Biochemist: The target is the pseudouridine synthase RsuA/RluA-like domain-containing protein of Plasmodium falciparum, possibly just one domain of it, and the design is an 81-residue minibinder.

Target: MGYSKGKDLLKNKITIILNKPKHYLSISNDNKSYKKLLVRNLIRNENKYIQEEHKCMSYFIYKNVNIEKVPNLYVCGRLDANSSGLLIFTQNTLSNNYLLYRYKYNIEKEYVIKTYNSITQENMKLLKEHFYVDGKLIYKCHIQYVDNFTLIFKIYQGFHKIIRKMCMLSNIKIKSLHRIRIGNIHLNDLPIGKWRFLMPNEYFF

Starting binder: MKEVEKAAEKIFKEAGLSKDEQKEAMKKLMKIYELGKDPGDNSQEISKTVVDLREKVPGVKNKHLNKFFKVLIEVLERENQ

This is the structural model for those sequences.
């Protein structure tokens, strides 16, 4: 009697975003993790951020949620230790392979890149031409010149170090790589090292 | 007179909603109120209902919803006394 189809449709899944600092690890694969800066260690109640525009709505929706007690909250869409910005944690575990596939191929991500060297027209020409990285064709990638030391990358592909490798092959020395958007989820004013709940108009998957 | 319904009607006026839009929005806003009465973890169902409302009635913006939620918090706190 209590196992209706409607109960399955009401399976609530918590999703949060974190503004990941540099030098934090997105996940750890060994028992020595206690000696490392792990992003999971930032997911504490004291690091919660509430946007003023949504203060009452966020409070109402999430008033009974203690983030430190939420089980099975996993990283989706890792960032390298030396990268910063938007990182997603979610309980949505229905199909880990399905979520990774959508992240890698079906959701546009936006990065701000700061460089050590002034960006030349030759750098931009190399970066915008037909491009292969590790034998894989780069497609659905839009690169915007902002100023002499700043690029914006909008890209669907999310395989390992794709942007860093593209820049290396184009003679661009990256100073920082900062993710500011995944699909309709924006980092906005979320401070470094802080996390927030997903807004109602934000979708991951 | 339900204070929650009056708060919703004020939002409809501010957002300039049609009669059909008001009917749809009221349905969703009252669902949110009922979900808020239960102290259990209804967070995702409330969020889903907000999304459905925004998609079906795009004139209702986050600013309108934030005002509505402020009223809901006040009403539900009084109802618990």
């Amino acid at each position: 009697m209590g196992y209706s189809k409607g109960k399955d449709l009401l399976k609530n899944k918590i999703t949060i975003i974190l503004n990941k600092p540099k030098h934090y690890l997105s996940i750890s694969n060994d028992n020595k993790s206690y000696k490392k800066l792990l992003v999971r260690n930032l997911i504490r109640n004291e690091n919660k951020y509430i946007q003023e525009e949504h203060k009452c709505m966020s409070y109402f929706i999430y008033k009974n949620v203690n983030i430190e007690k939420v089980p099975n909250l996993y990283v989706c869409g890792r960032l390298d230790a030396n990268s910063s910005g938007l990182l997603i944690f979610t309980q949505n575990t229905l199909s880990n392979n399905y979520l990774l596939y959508r992240y890698k191929y079906n959701i546009e991500k936006e990065y701000v890149i700061k460089t050590y060297n002034s960006i030349t027209q030759e750098n931009m020409k190399l970066l915008k031409e037909h491009f292969y990285v590790d034998g894989k064709l780069i497609y659905k990638c839009h690169i915007q010149y902002v100023d002499n030391f700043t690029l914006i990358f909008k890209i669907y592909q999310g395989f390992h170090k794709i942007i860093r490798k593209m820049c290396m092959l184009s003679n661009i020395k990256i100073k920082s790589l900062h993710r500011i958007r995944i699909g309709n989820i924006h980092l906005n004013d979320l401070p470094i090292g802080k996390w927030r709940f997903l807004m109602p108009n934000e979708y991951f998957f | 007179m339900k204070e929650v319904e009056k708060a919703a009607e004020k939002i409809f006026k501010e957002a300039g909603l049609s009669k059909d839009e008001q009917k749809e929005a009221m349905k969703k806003l009252m669902k949110i109120y009922e979900l808020g009465k239960d102290p259990g973890d209804n967070s995702q169902e409330i969020s889903k209902t907000v999304v459905d409302l925004r998609e079906k009635v795009p004139g209702v913006k986050n600013k309108h919803l934030n005002k509505f939620f402020k009223v809901l918090i006040e009403v539900l706190e009084r109802e618990n006394q």

How does the binder sit?

Structural biologist: All structures and binding effects here are computed, not measured. Binder helix 4 lies along the target helix bearing Cys56, Met57 and Phe60, and binder Ile32, Ile46, Phe69, Leu72, Ile73 and Leu76 gather around that phenylalanine. Binder helix 3 runs past target Asn12, Ile61, Pro200 and Tyr203. This design is our first template, and it stays until a mutant beats it.

Biochemist: Which way does S43L+K70E shift affinity?

Structural biologist: Downward; affinity likely drops. In the template, binder Ser43 nestles against target Ile61 and Tyr62, and binder Lys70 against target Cys56. The mutant has no reliable pose. Leucine may crowd the serine's space, or the charge reversal may be responsible.

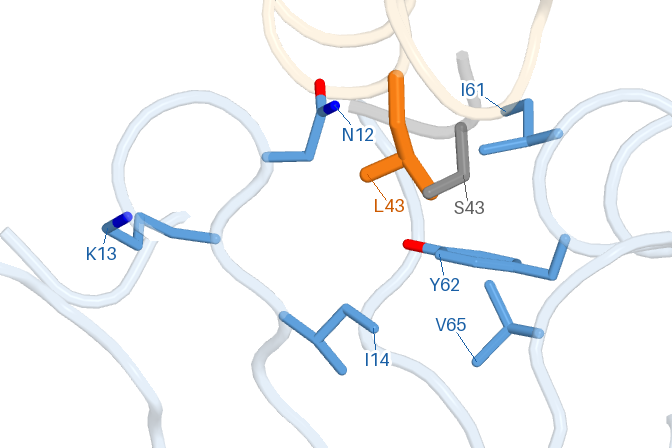
S43L near target Ile61 and Tyr62, with the old side chain gray, the new one orange and target residues blue. Only one of the repeated predictions is pictured each time, with dashes for its possible hydrogen bonds; the text follows the consensus of the predictions, so the two can differ.

Biochemist: Characterise the effect of G36M+N66S.

Structural biologist: Strongly unfavourable: predicted binding suffers, and the placement becomes uncertain. Binder Gly36 only grazes the target, but Asn66 hydrogen-bonds to the backbone of target Cys56 and Met57. Serine may be too short for that, though methionine could also intrude.

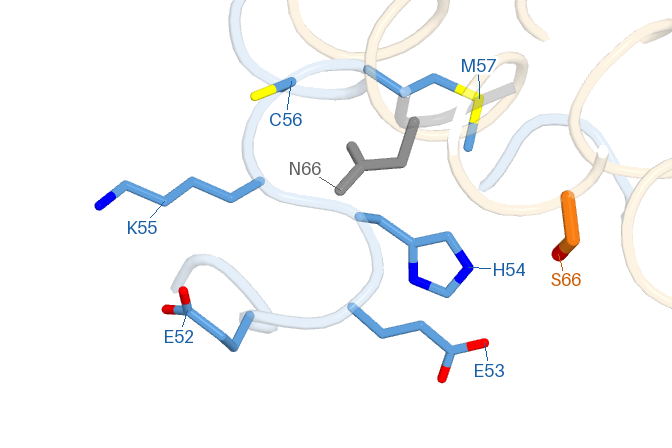
N66S, overlaid on the template's pose, near target His54, Cys56 and Met57.

Biochemist: Does I32Y+E55N favour or disfavour binding?

Structural biologist: It heavily disfavours predicted binding. Binder Ile32 touches target Phe60, and binder Glu55 hydrogen-bonds to target Tyr203. With no trustworthy pose, I can only suggest that tyrosine overfills the hydrophobic cluster or that asparagine falls short.

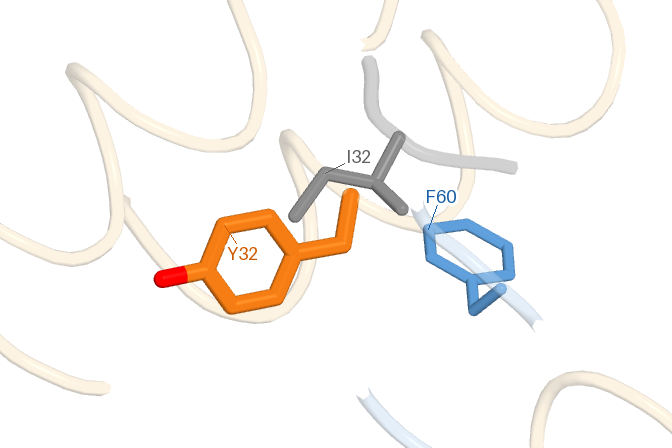
I32Y beside target Phe60.

Biochemist: Describe the change in affinity from Q44S+L72Y.

Structural biologist: Predicted affinity falls steeply, and no clear arrangement emerges. Binder Gln44 hydrogen-bonds to the backbone of target Lys13, while binder Leu72 meets target Phe60. Serine shortens the first side chain, and tyrosine brings bulk and a hydroxyl into a greasy cluster. Either could hurt.

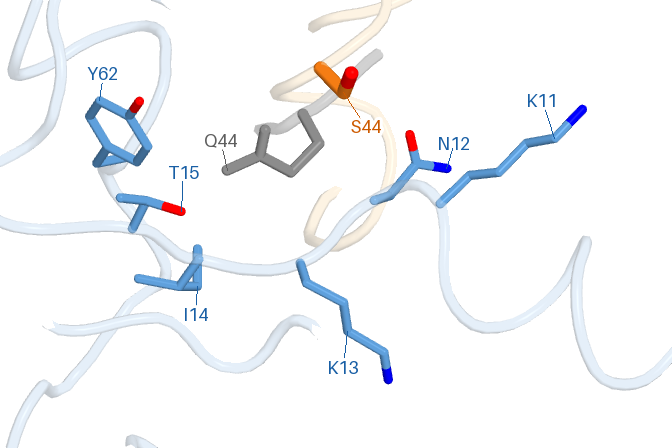
Q44S near target Asn12 and Lys13.

Biochemist: Could M26F+R54Q boost binding?

Structural biologist: No, binding likely stays about level. Binder position 26 has no lasting target contact with either side chain. Binder Arg54 merely brushes target Asn201, and glutamine gives that up, so the interface hardly changes.

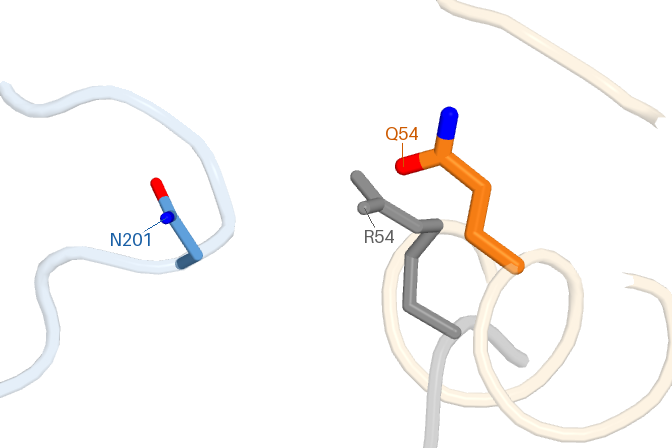
R54Q near target Asn201.

Biochemist: Tell me if K70Y+I73A compromises binding.

Structural biologist: Yes, predicted binding is severely compromised, with no dependable pose. Binder Lys70 rests on target Cys56, and binder Ile73 spans target Cys56, Tyr59 and Phe60. Alanine probably leaves that surface uncovered, although the tyrosine may contribute.

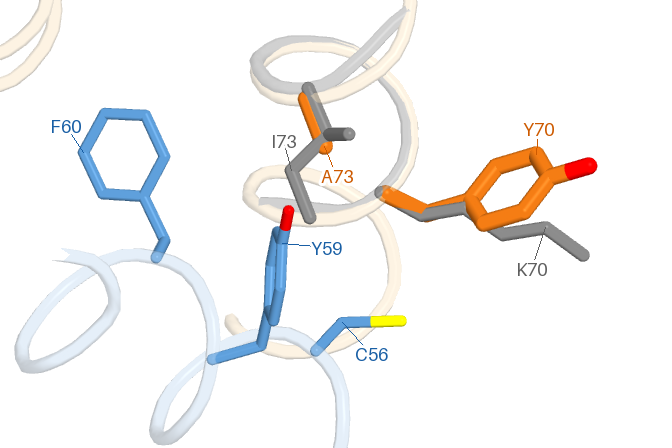
K70Y+I73A, overlaid on the template's pose, near target Cys56, Tyr59 and Phe60.

Biochemist: Predict the direction for G40F+R54K.

Structural biologist: Neither direction; affinity is likely about unchanged. Binder Gly40 hardly reaches the target, whereas phenylalanine contacts target Leu9, Asn12, Ile14, Tyr62 and Val65. However, binder Ile46 loses target Phe60 and Ile61, and binder Lys54 keeps no regular contact. Gains and losses may cancel, and the template stays.

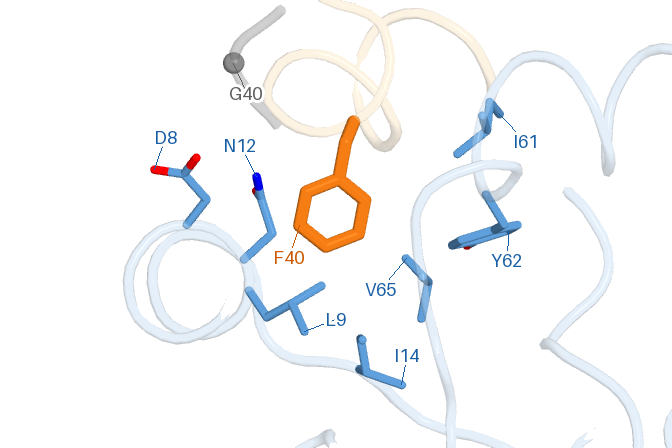
G40F near target Leu9, Ile14 and Tyr62, with the template overlaid on the mutant's pose.

Biochemist: What is the effect of F69W+K70R?

Structural biologist: Very unfavourable: modelled binding suffers, and the binder cannot be placed with confidence. Binder Phe69 fits against target Cys56, Met57 and Phe60, with binder Lys70 alongside. Both replacements preserve chemical character but add bulk, which this face may have no room for.

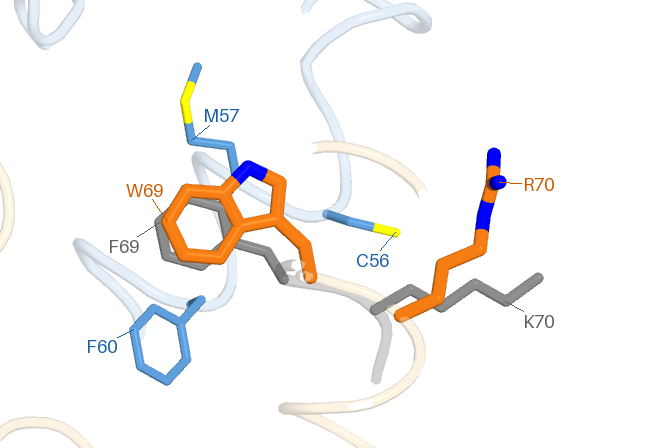
F69W+K70R beside target Cys56, Met57 and Phe60.

Biochemist: Comment on whether S43A+S47L favours binding.

Structural biologist: It greatly favours predicted binding. Binder Ser47 only skims the target, while leucine settles against target Asn12, Ile61 and Tyr203. Binder Ala43 touches more lightly than serine did, and binder Lys48 and Val51 gain target Lys11. Leucine plausibly fills a partly hydrophobic gap, with alanine perhaps easing the fit. This mutant becomes the template.

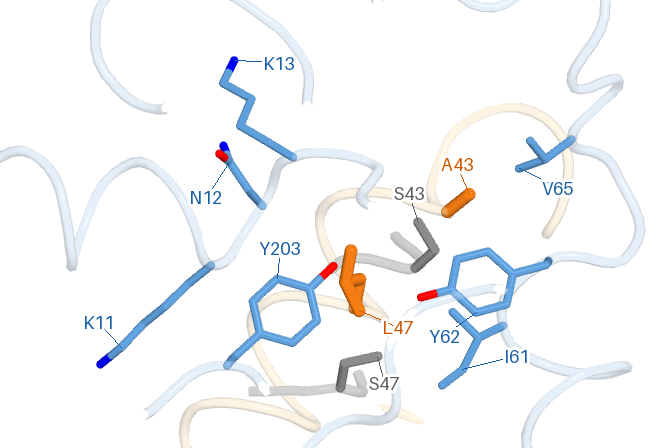
S43A+S47L near target Asn12, Ile61 and Tyr203.

Biochemist: How does affinity change with L47N+N66Q?

Structural biologist: Predicted affinity falls sharply, leaving the pose unresolved. Asparagine makes binder position 47 polar where leucine met target Ile61 and Tyr203. Binder Asn66 in this template hydrogen-bonds to the backbone of target Glu53, Lys55, Cys56 and Met57, and glutamine's extra carbon may misplace the amide.

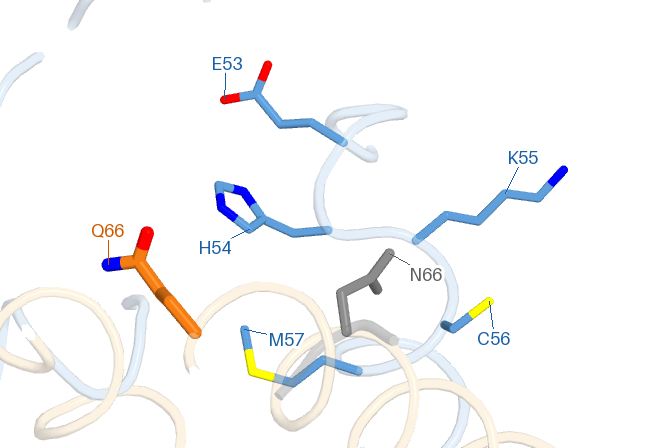
N66Q, overlaid on the template's pose, near target Glu53 through Met57.

Biochemist: Could P39L+Q44G strengthen binding?

Structural biologist: No, binding likely holds about level. Binder Leu39 reaches target Phe60 and Lys63, where proline only skirted target Asn64. Glycine removes binder Gln44's hydrogen bond to target Gln91, and binder Ile32 and Ile46 lose target Phe60. That looks like an even trade, and neither replacement is kept.

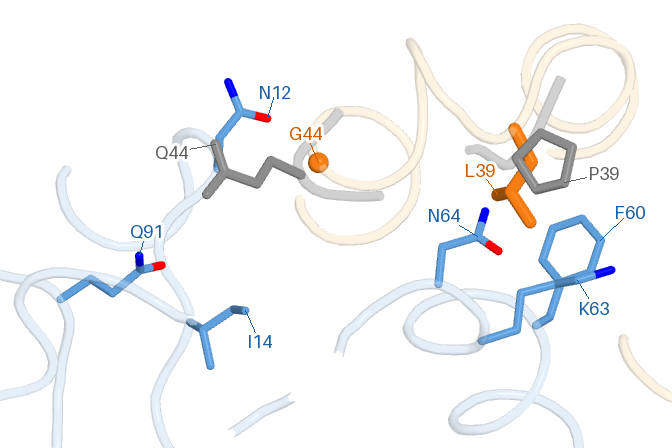
P39L+Q44G near target Phe60, Lys63 and Gln91.

Biochemist: Does V51Q+N66V compromise binding?

Structural biologist: Yes, badly, in the prediction, which finds no convincing pose. Binder Val51 sits among target Lys11, Pro200, Tyr203 and Phe204, a largely nonpolar setting for glutamine. Valine at binder position 66 cannot make asparagine's side-chain hydrogen bonds. Both seem mismatched.

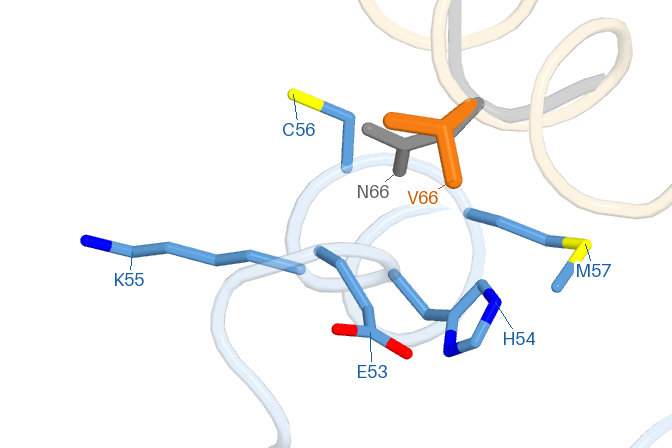
N66V, overlaid on the template's pose, near target Glu53 through Met57.

Biochemist: Which way does L47Y+V51W move affinity?

Structural biologist: Downward; affinity likely drops a long way, and the binding mode is unclear. Binder Leu47 and Val51 lie one helical turn apart and both touch target Tyr203. Two large rings there probably hold the helix away from the target.

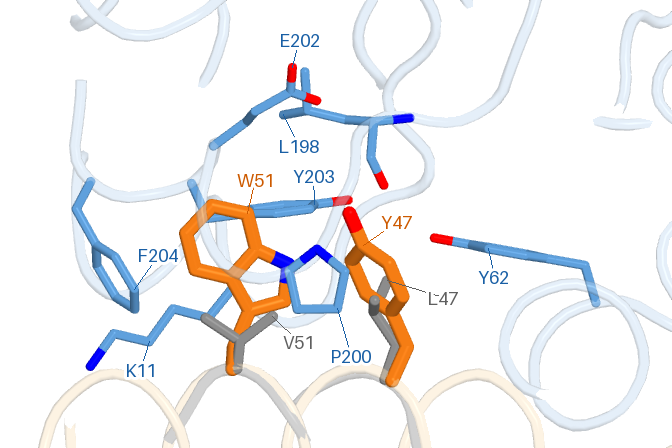
L47Y+V51W, overlaid on the template's pose, near target Pro200, Tyr203 and Phe204.

Biochemist: Characterise the effect of Q44V+V51I.

Structural biologist: Unfavourable: predicted binding suffers. Binder Val44 touches target Lys13 but forfeits the hydrogen bond to target Gln91. Binder Ile51 keeps target Pro200 and Tyr203 while losing Lys11 and Phe204, and binder Leu47 loses target Asn12 and Ile61. Since the Gly44 mutant copes without that bond, I suspect the added branching or bulk unseats helix 3.

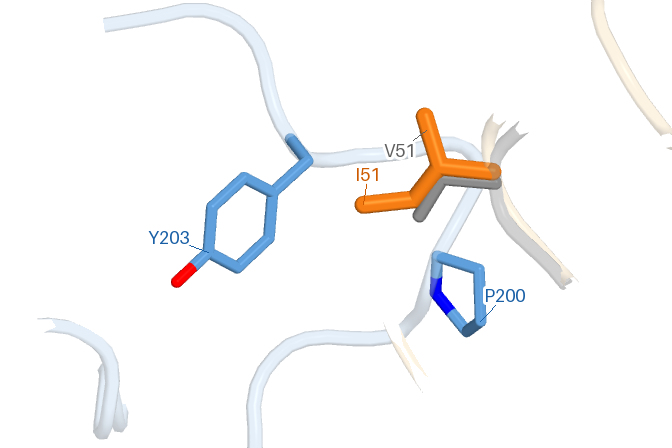
V51I near target Pro200 and Tyr203, with the template overlaid on the mutant's pose.

Biochemist: Does V50L+E55M favour or disfavour binding?

Structural biologist: It does neither appreciably in the prediction. Binder Leu50 touches target Ile61 and Pro200, as valine does. Binder Met55 retains target Phe204 but lacks glutamate's salt bridge to target Lys11, so that bridge appears dispensable here. The template stays.

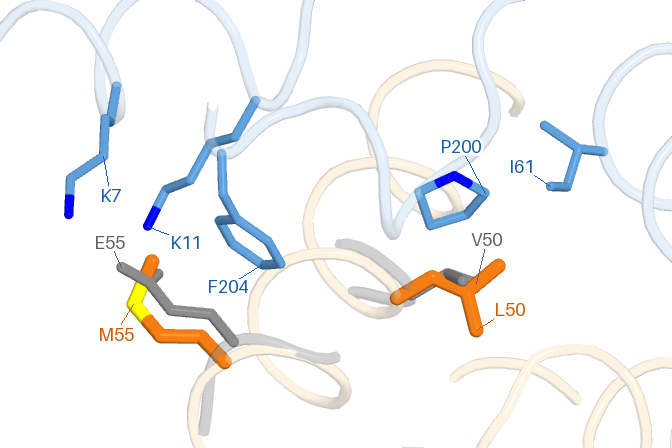
V50L+E55M near target Lys11, Ile61, Pro200 and Phe204.

Biochemist: Describe what N62D+I73V does to affinity.

Structural biologist: Predicted affinity plunges, and no pose is credible. Binder Asn62 lies against target His54 and Met57 and hydrogen-bonds to target Asn201; aspartate adds a charge and removes a donor. Valine trims binder Ile73 where it covers target Cys56, Tyr59 and Phe60. Either modest change could be costly.

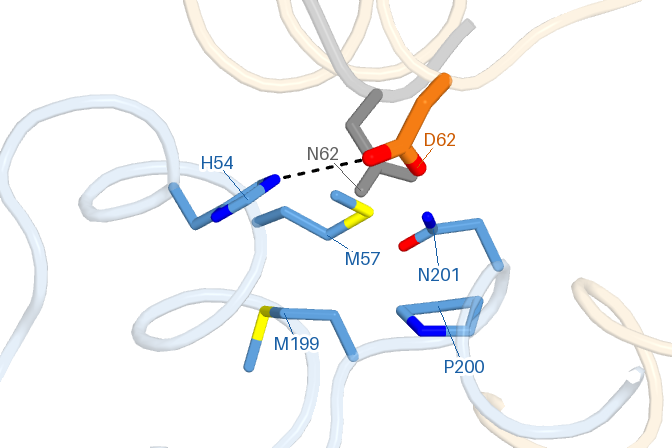
N62D near target His54, Met57 and Asn201.

Biochemist: Could R54Q+V60I boost binding?

Structural biologist: Yes, it likely does. Binder Arg54 here leans on target Pro200 and Asn201; glutamine hydrogen-bonds to the Asn201 backbone and reaches target Phe204. Binder Leu47 and Val50 lose target Ile61, and binder position 60 stays off the interface. R54Q also appears in a neutral mutant of the first template, so any benefit may depend on how helix 3 now sits, or on Ile60. This mutant becomes the template.

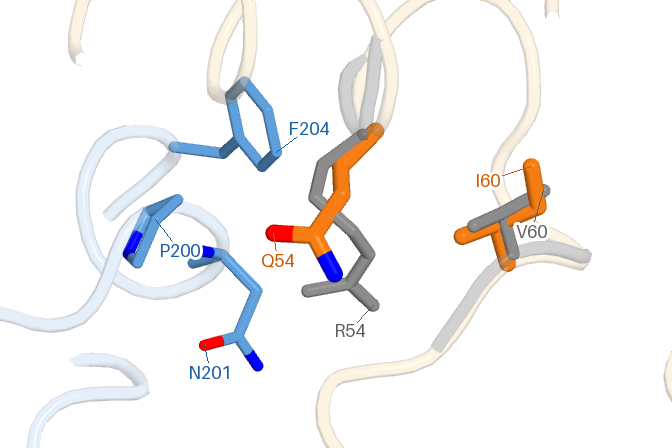
R54Q+V60I with target Pro200, Asn201 and Phe204.

Biochemist: Tell me whether L47E+E55K compromises binding.

Structural biologist: Yes, predicted binding is deeply compromised, with no settled placement. Glutamate puts a charge where binder Leu47 meets target Asn12 and Tyr203. Binder Glu55 forms salt bridges with target Lys7 and Lys11, and lysine would presumably repel them, a harsher change than neutral methionine.

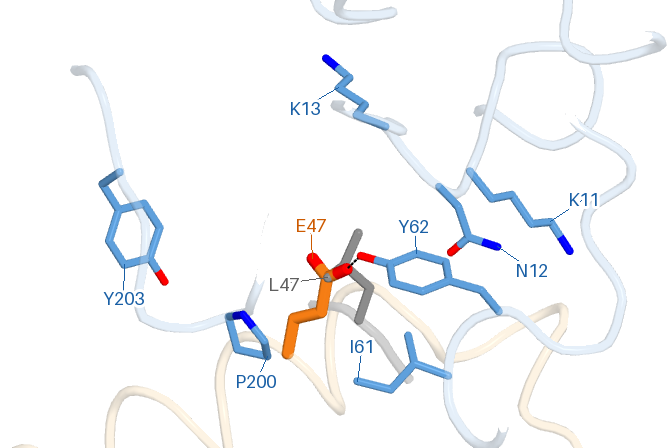
L47E near target Asn12, Ile61 and Tyr203.

Biochemist: Which design is best overall?

Structural biologist: The one carrying S43A+S47L+R54Q+V60I. It is predicted to bind far better than the starting design, with a confidently modelled interface.

Its sequence: MKEVEKAAEKIFKEAGLSKDEQKEAMKKLMKIYELGKDPGDNAQEILKTVVDLQEKVPGIKNKHLNKFFKVLIEVLERENQ

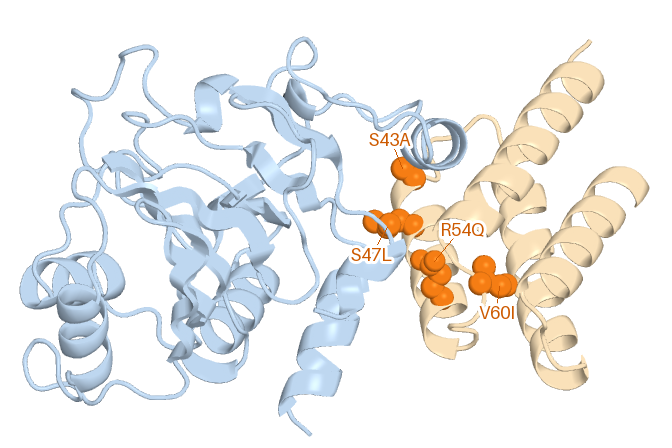
The final complex, with the target pale blue, the binder pale orange and side chains that differ from the start as orange spheres.

Biochemist: So what does this target want from a binder?

Structural biologist: The predictions favour two closely fitted hydrophobic patches edged by neutral amides, though paired replacements make each preference an inference. Around target Phe60, they favour keeping binder Ile32, Ile46, Phe69, Leu72, Ile73 and Leu76, with Lys70 beside target Cys56. Toward target Pro200, Tyr203 and Phe204, they favour leucine at binder position 47 and valine at 51, with a small residue at 43. Valine or leucine serves at 50.

Among the binder's polar residues, they favour Asn66 for the target backbone around Cys56, and Asn62 and Gln54 for target Asn201. Binder Glu55 complements target Lys7 and Lys11, though methionine seems tolerated.

They disfavour larger rings in either patch, shortening binder Ile73, bringing amides or charge to binder positions 47 and 51, replacing Asn66, and placing positive charge opposite the target's lysines. Extra contacts from the binder loop at 39 and 40 bring no predicted gain in mutants that also loosen existing packing.